# Mutating a minibinder against a beta-lactamase family hydrolase

This site asks a binder to handle two kinds of chemistry at once: hydrophobic side chains, including leucines and tryptophans, lie beside a loop whose polar groups need hydrogen-bond partners once water is displaced. The target is a beta-lactamase family hydrolase from Methylobacteriaceae, possibly a single domain of it. All structures and binding outcomes here are computed predictions, with no experimental measurement behind them.

Target sequence: MRPDQIETVWLTHLHADHAGGLLTGDGRARFANAELVLQEREAAYWSDAGARSRAPSAMGLFFDTAQAVLAAYAGRVRRVSGAAELAPGVSFLPLPGHTPGHAGVLIEDGPERLLIWGDILHSRLLQVPHPDWTVIWDADPAEAIATRRRIFDRAASEGLDIAGMHLASRGRVTREGAGYRWEVREGGGADEVSR

Starting binder, 88 residues: LKRLKYKLNVDEVPELSDDQKKQIKSLVKEFDKKVNEISDSEIEYALADLGDKILDVLKDAPNAPVRIQFQLEDDNGPLLVMQMYFNQ

Modelled complex:
Amino acid sequence: MRPDQIETVWLTHLHADHAGGLLTGDGRARFANAELVLQEREAAYWSDAGARSRAPSAMGLFFDTAQAVLAAYAGRVRRVSGAAELAPGVSFLPLPGHTPGHAGVLIEDGPERLLIWGDILHSRLLQVPHPDWTVIWDADPAEAIATRRRIFDRAASEGLDIAGMHLASRGRVTREGAGYRWEVREGGGADEVSR
Amino acid sequence: LKRLKYKLNVDEVPELSDDQKKQIKSLVKEFDKKVNEISDSEIEYALADLGDKILDVLKDAPNAPVRIQFQLEDDNGPLLVMQMYFNQ
């Protein structure tokens, strides 16, 4: 698949480690013909000068990158709200807290369900057993914890296959005592690809 | 090379006995000492082990809300900024 053949990119959020691949080395749009689709709350957050001012100074580069992405794709950014259908069997799932507009991508094909949950966690080893632990900067830590608990419960109840940036392999979440357990599924590596 | 800063709330938690406070403080000090004896890839496992040991202390204080904040850095800046929450 050539970059000029990509028509749509669905974004979980705009952190530089997820969105930086949308730019060439000289700051132009890598996908010349693509539409970016993301949550309205996400696009608004990264464009908000007040949010930038309240964030740690180390996040300045993340705001710079997010704004560069939105500028490079100006006129080709589709902003949606809530649990939007993106294509047949593909939808956003709002998972706010890490960023205000953070969302997962739920892919359903009959009984098979895959959730690409973005940055719900950053350390599987620490945060699956302890969903209320934080290990990096979250825009709203209390909301991120609540979202993580909610999606862990849903994933366990529905048997969702999970992929994400900080997961070495696909897996599933199951309940164990008062917390949760990660079960590795074969197929490894898929969670390092930004969308 | 690595420098750990941490804050514990244990002295502000009336649900903990003095012995439990001492045990938690000792476990964190052991982790602090260990952080420069292990590789960066082993830090998450050492943190998981620390968490398990603290949970063991808290089995006899299930309502004690314990919080630990960590900041780990080296000469290149922060490596980890973390909060552990127990019984919150």
């Amino acid at each position: 698949m050539r970059p000029d053949q990509i028509e749509t990119v669905w974004l979980t959020h705009l952190h530089a480690d997820h969105a930086g691949g949308l730019l060439t080395g000289d700051g132009r749009a890598r996908f010349a013909n693509a539409e970016l689709v993301l949550q309205e709350r996400e696009a608004a957050y990264w464009s908000d000068a007040g949010a930038r001012s309240r964030a740690p100074s180390a996040m300045g580069l993340f705001f710079d990158t997010a704004q560069a992405v939105l500028a490079a794709y100006a006129g080709r950014v589709r902003r949606v709200s809530g649990a939007a259908e993106l294509a047949p069997g593909v939808s956003f799932l709002p998972l706010p807290g890490h960023t205000p507009g953070h969302a997962g991508v739920l892919i359903e094909d009959g009984p098979e369900r895959l959730l690409i949950w973005g940055d719900i966690l950053h350390s599987r080893l620490l945060q699956v057993p302890h969903p209320d632990w934080t290990v990096i900067w979250d825009a709203d830590p209390a909301e991120a914890i609540a979202t993580r608990r909610r999606i862990f419960d849903r994933a366990a109840s529905e048997g969702l296959d999970i992929a994400g940036m900080h997961l070495a392999s696909r897996g599933r979440v199951t309940r164990e005592g008062a917390g949760y357990r990660w079960e590795v599924r074969e197929g490894g590596g898929a969670d390092e690809v930004s969308r | 090379l690595k420098r750990l800063k941490y804050k514990l709330n244990v002295d502000e938690v009336p649900e903990l006995s003095d012995d439990q406070k001492k045990q938690i403080k000792s476990l964190v000090k052991e982790f602090d000492k260990k952080v420069n004896e292990i590789s960066d890839s082993e830090i998450e496992y050492a943190l998981a082990d620390l968490g398990d040991k603290i949970l063991d202390v808290l089995k006899d204080a299930p309502n004690a809300p314990v919080r630990i904040q960590f900041q780990l850095e080296d000469d290149n800046g922060p490596l980890l900024v973390m909060q552990m929450y127990f019984n919150q």

The binder's second helix rests on target Leu125 and Leu126, with its Glu44 hydrogen-bonded to target Ser123. Its third strand pairs with the target backbone at Thr134 and Ile136, while binder Met82, Met84, Tyr85 and Phe86 gather around target Trp133.

Each mutant is compared with the parent, the best design so far. Below, residues numbered up to 88 are the binder's, and higher numbers are the target's.

## Y45V+Q83M+M84T

Computed binding goes up with Y45V+Q83M+M84T, which becomes the parent. The smaller Val45 and Thr84 still touch Leu125 and Trp133, respectively. Met83 keeps the backbone pairing with Thr134 but loses another hydrogen bond to it. Val81 now packs against Ile136, and Met82 against Gln127 and Thr134, so the strand may sit more snugly.

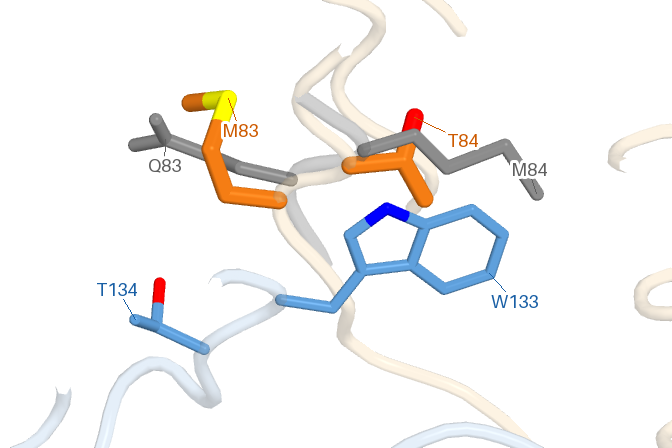
Q83M and M84T beside target Trp133 and Thr134, with old side chains gray, new ones orange and target residues blue. Throughout, dashed lines are the polar contacts of just the one model drawn; only those that persist from model to model count as bonds in the text.

## V81F+T84M+Y85P

V81F+T84M+Y85P raises computed binding and is carried forward. Phe81 reaches Trp137 as well as Ile136, and the restored Met84 lies against Trp133. Pro85 preserves tyrosine's contacts with Asp132 and Trp133, including the hydrogen bond from its backbone. Wider hydrophobic coverage and a stiffer strand end could both contribute.

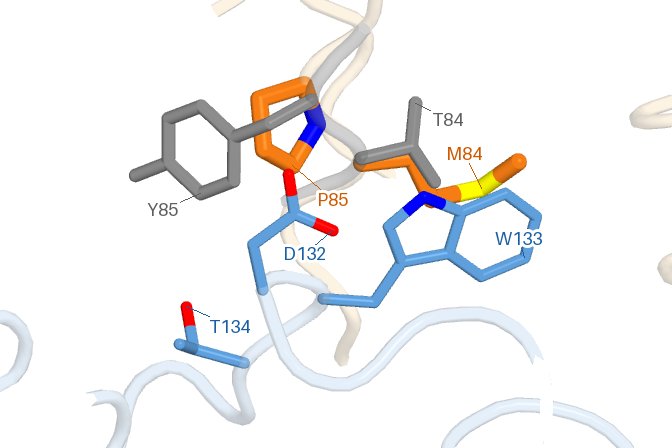
Y85P and T84M near target Asp132, Trp133 and Thr134.

## E44R+L47F+P85R

With E44R+L47F+P85R, computed binding is essentially unchanged, and the parent stays. Arg44 trades the Ser123 hydrogen bond for packing against Ser123 and Val193, while Phe47 maintains the Leu126 contact. Arg85 keeps proline's contacts, reaches Ile145 and hydrogen-bonds to the Asp132 backbone. Gains and losses may cancel.

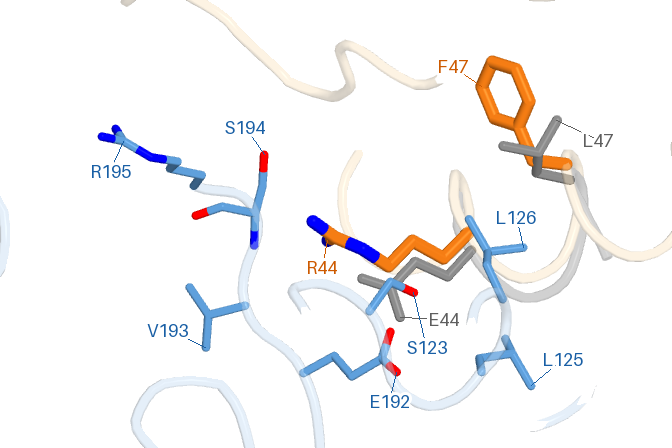
E44R and L47F with target Ser123, Leu126 and Val193.

## V45R+P85L+F86H

Computed binding falls sharply for V45R+P85L+F86H. Arg45 only grazes Leu125, Leu85 keeps the backbone hydrogen bond without proline's packing, and His86 lets go of Trp133. The more polar side chains at 45 and 86 probably suit these hydrophobic partners poorly.

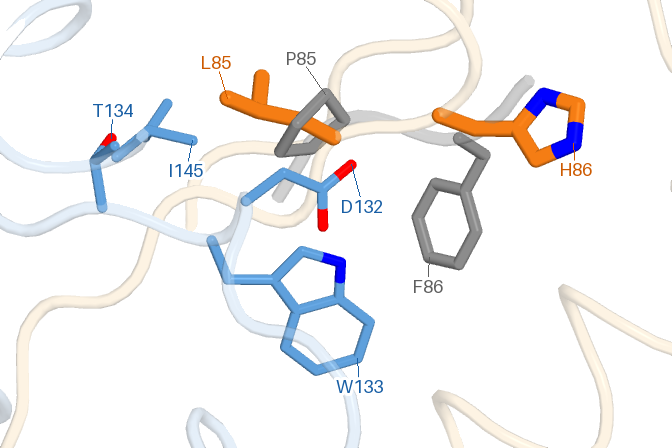
P85L and F86H beside target Asp132 and Trp133.

## F81V+M82I+P85N

F81V+M82I+P85N sends computed binding far down. Val81 loses Trp137 and merely brushes Ile136. Ile82 touches Trp133 and Val135 but misses Leu126 and Gln127, plausibly because it is shorter than methionine. Asn85 gains a hydrogen bond to the Asp132 backbone but stops packing against Trp133.

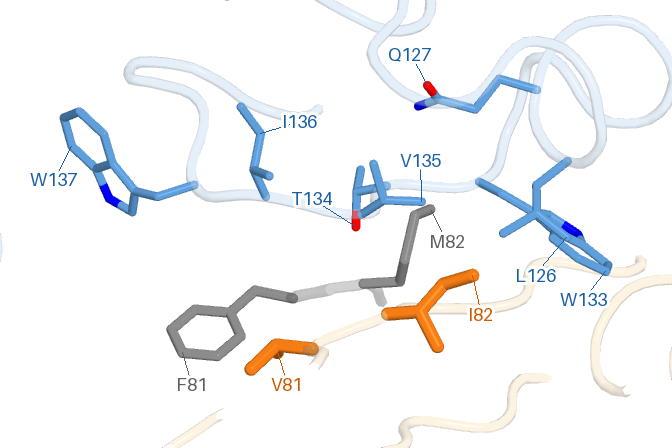
M82I and F81V among target Leu126, Gln127, Trp133, Ile136 and Trp137.

## M84V+P85K+F86W

Computed binding goes down with M84V+P85K+F86W. Val84 and Trp86 both still meet Trp133, and Gln71 picks up Ile136. Lys85 retains the backbone hydrogen bond but loses proline's packing against Asp132 and Trp133, a possible source of the decline.

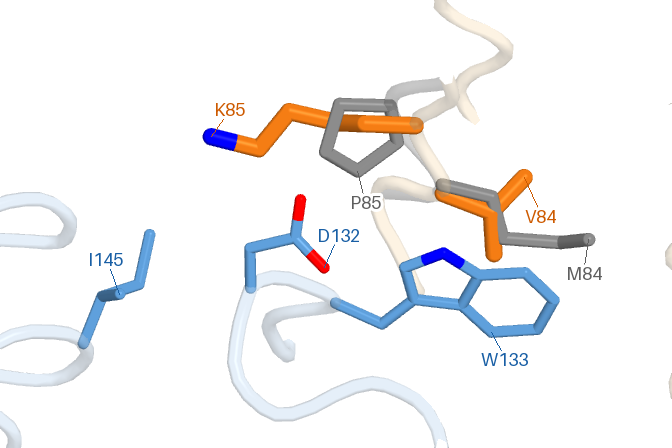
P85K and M84V near target Asp132, Trp133 and Ile145.

## L47F+L80K+P85F

A large drop in computed binding follows L47F+L80K+P85F. Phe47 stays on Leu126, and Lys80, like the leucine before it, has no lasting target contact. Phe85 no longer packs against Trp133, and Val45 comes away from Leu125. Since L47F also appears in a neutral mutant, the other two mutations are likelier causes.

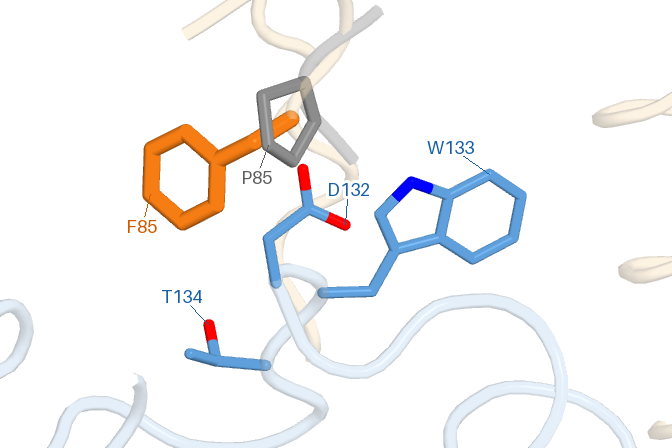
P85F beside target Asp132, Trp133 and Thr134.

## L55N+M83S+P85Y

L55N+M83S+P85Y lowers computed binding greatly. The contacts do not explain why: Asn55 skims His130 as leucine does, Ser83 still pairs with Thr134, and Tyr85 has the same partners as proline.

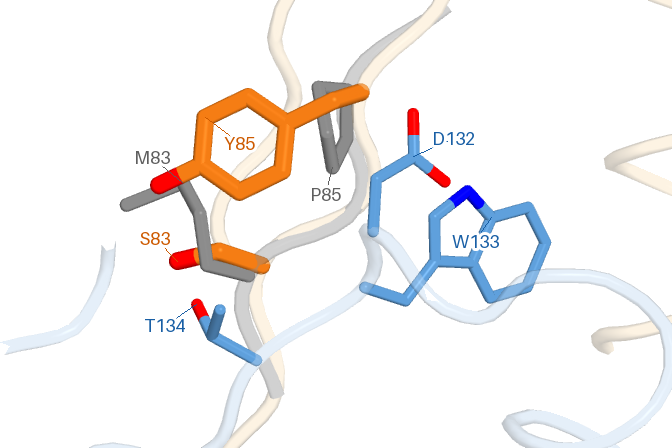
P85Y and M83S with target Asp132, Trp133 and Thr134.

## E44Y+M82Q+M84F

For E44Y+M82Q+M84F, computed binding plunges. The binder cannot be placed reliably, so its new contacts are unknown. Removing the carboxylate that bonds to Ser123 could be costly, as could putting polar glutamine where Met82 meets Leu126 and Trp133.

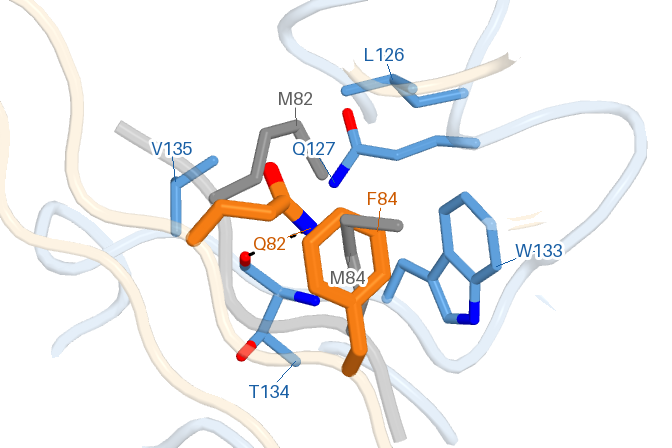
M82Q and M84F near target Leu126, Gln127 and Trp133.

## E44V+F86N+Q88N

Computed binding is far lower with E44V+F86N+Q88N, and the modelled arrangement is too uncertain to read. Valine cannot reproduce glutamate's hydrogen bond to Ser123, and asparagine lacks the ring that Phe86 sets against Trp133. These changes probably matter more than replacing Gln88, which has no stable contact in the parent.

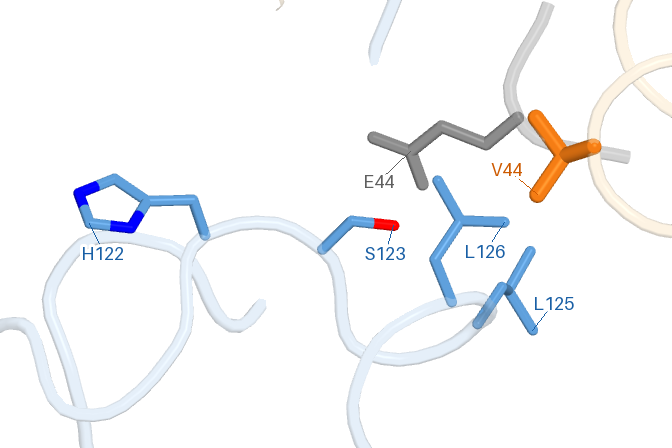
E44V with target Ser123, Leu125 and Leu126.

## E44D+L80F+F81R

E44D+L80F+F81R leaves computed binding about level, so the parent is kept. Asp44 preserves the Ser123 hydrogen bond and Leu126 contact. Arg81 gives up the packing against Ile136 and Trp137, but Phe80 now lightly touches that patch, and the Met83 backbone adds a hydrogen bond to Thr134, perhaps compensating.

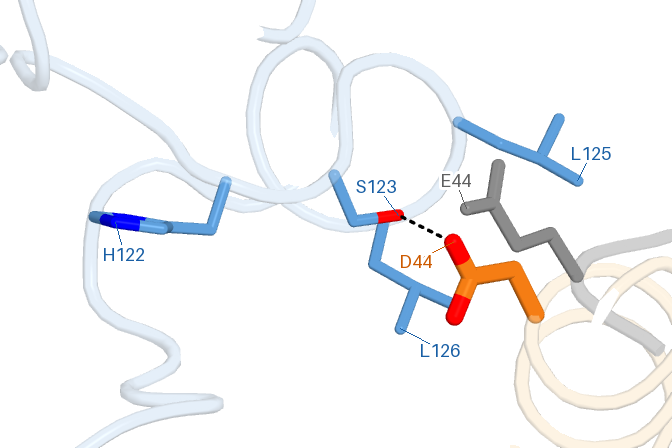
E44D beside target Ser123, Leu125 and Leu126.

## E44D+L55Y+M83D

Computed binding rises with E44D+L55Y+M83D, making it the new parent. Asp44 holds Ser123 and Leu126 and adds Leu125. Tyr55 rests against His130, which leucine hardly reaches. Asp83 continues the backbone pairing with Thr134, and Asn87 gains a hydrogen bond to Asp132. An aromatic partner for histidine is a plausible benefit, though no mutation is tested alone.

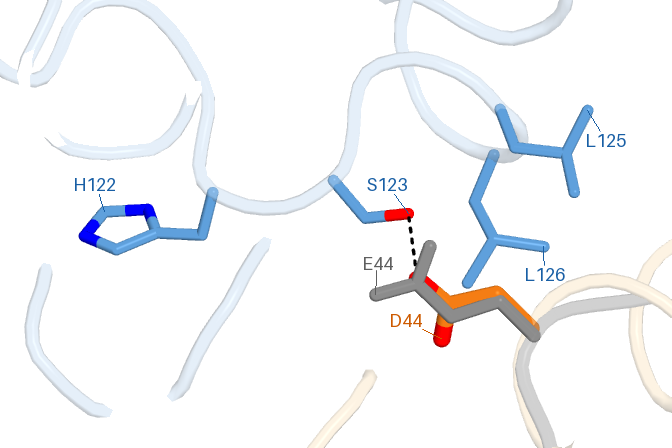
E44D near target His122, Ser123, Leu125 and Leu126.

## L80Y+P85N+F86L

With L80Y+P85N+F86L, computed binding goes down steeply. Position 80 stays at the fringe of Leu126, and Leu86 still meets Trp133. Asn85 keeps only the backbone hydrogen bond, suggesting that proline's packing against Asp132 and Trp133 is missed.

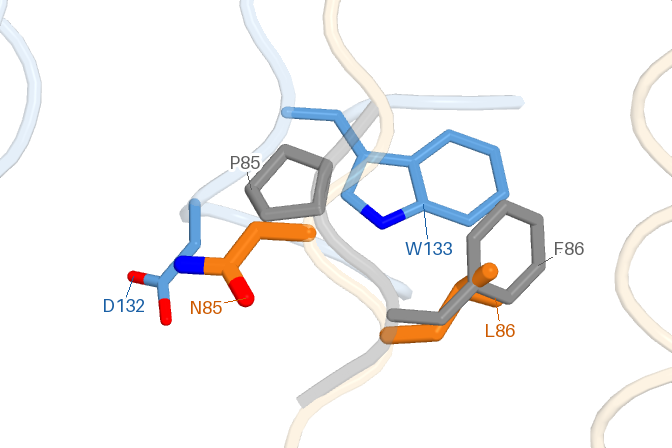
P85N and F86L beside target Asp132 and Trp133.

## Y55T+M82I+P85K

Y55T+M82I+P85K cuts computed binding heavily. Thr55 loses His130, Ile82 exchanges all of methionine's partners for Val135, and Lys85 sheds proline's packing. The Phe81 contact with Ile136 and the Asn87 bond to Asp132 also vanish. Although Ala48 gains Leu125, the interface appears broadly loosened.

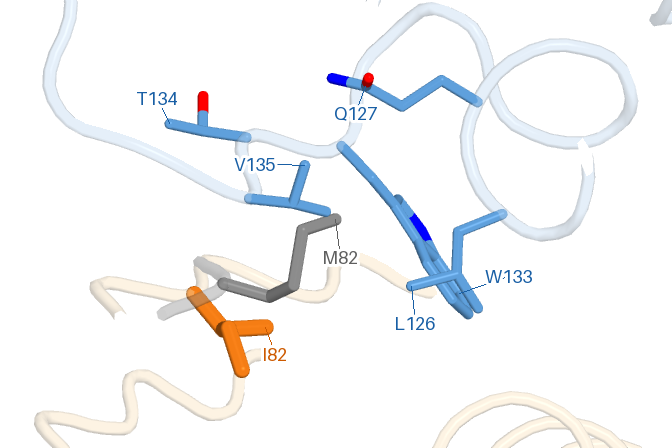
M82I among target Leu126, Gln127, Trp133 and Val135.

## Y55R+D83Q+M84I

Computed binding drops a long way for Y55R+D83Q+M84I. Gln83 and Ile84 keep their predecessors' contacts, but Arg55 only brushes His130 and Trp133. The Pro85 and Asn87 hydrogen bonds disappear, and Phe86 leaves Trp133. New packing of Gln69 against Ile136 and Phe81 against Trp137 apparently cannot offset these losses.

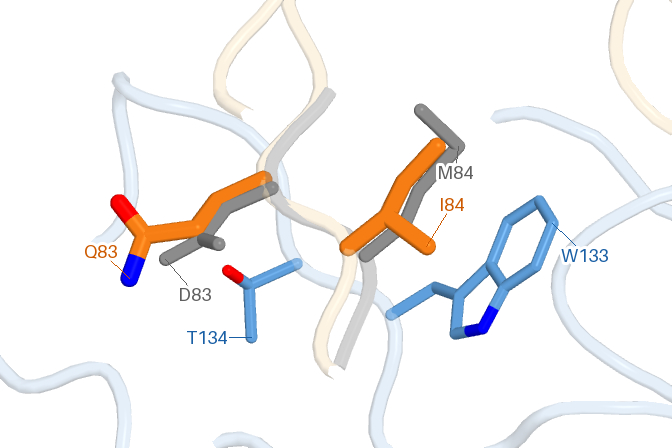
D83Q and M84I beside target Trp133 and Thr134.

## The final design

The best design is the E44D+L55Y+M83D mutant, whose computed binding is far above that of the start and whose interface is predicted with confidence. Altogether it carries E44D+Y45V+L55Y+V81F+Q83D+Y85P, with Met84 changed and then restored.

Final sequence: LKRLKYKLNVDEVPELSDDQKKQIKSLVKEFDKKVNEISDSEIDVALADLGDKIYDVLKDAPNAPVRIQFQLEDDNGPLLFMDMPFNQ

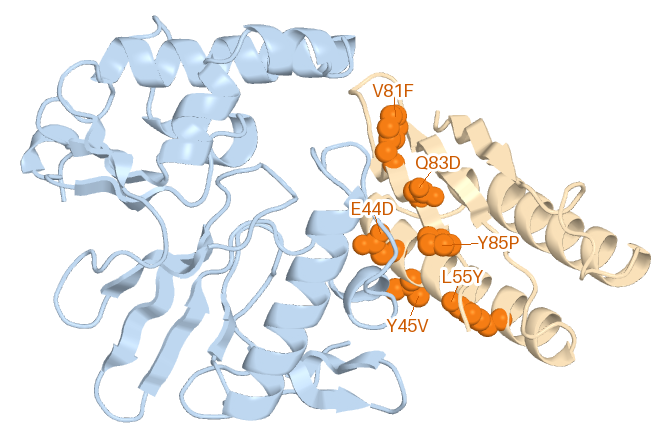
The final complex, with the target pale blue, the binder pale orange and side chains that differ from the start as orange spheres.

## What this target wants

The predictions favor a strand that pairs with target Thr134 and surrounds target Trp133 with nonpolar side chains. Because mutations always come in groups, preferences at single positions are inferences. The favored set is long, flexible Met82, which also reaches Leu126 and Gln127, together with Met84, compact Pro85 and aromatic Phe86. Position 83 bonds through its backbone and accepts quite different side chains, while polar Asn87 can engage target Asp132.

Around this core, the predictions favor an acidic residue at 44 for target Ser123, a hydrophobe at 47 for Leu126, tyrosine at 55 for His130 and phenylalanine at 81 for Ile136. Arginine at 44, 81 or 85 appears tolerable when new contacts accompany it.

The changes to avoid, judging by computed binding, are branched or polar replacements for Met82, substitutions of Phe86, and residues at 85 that keep the backbone hydrogen bond but give up packing against Trp133.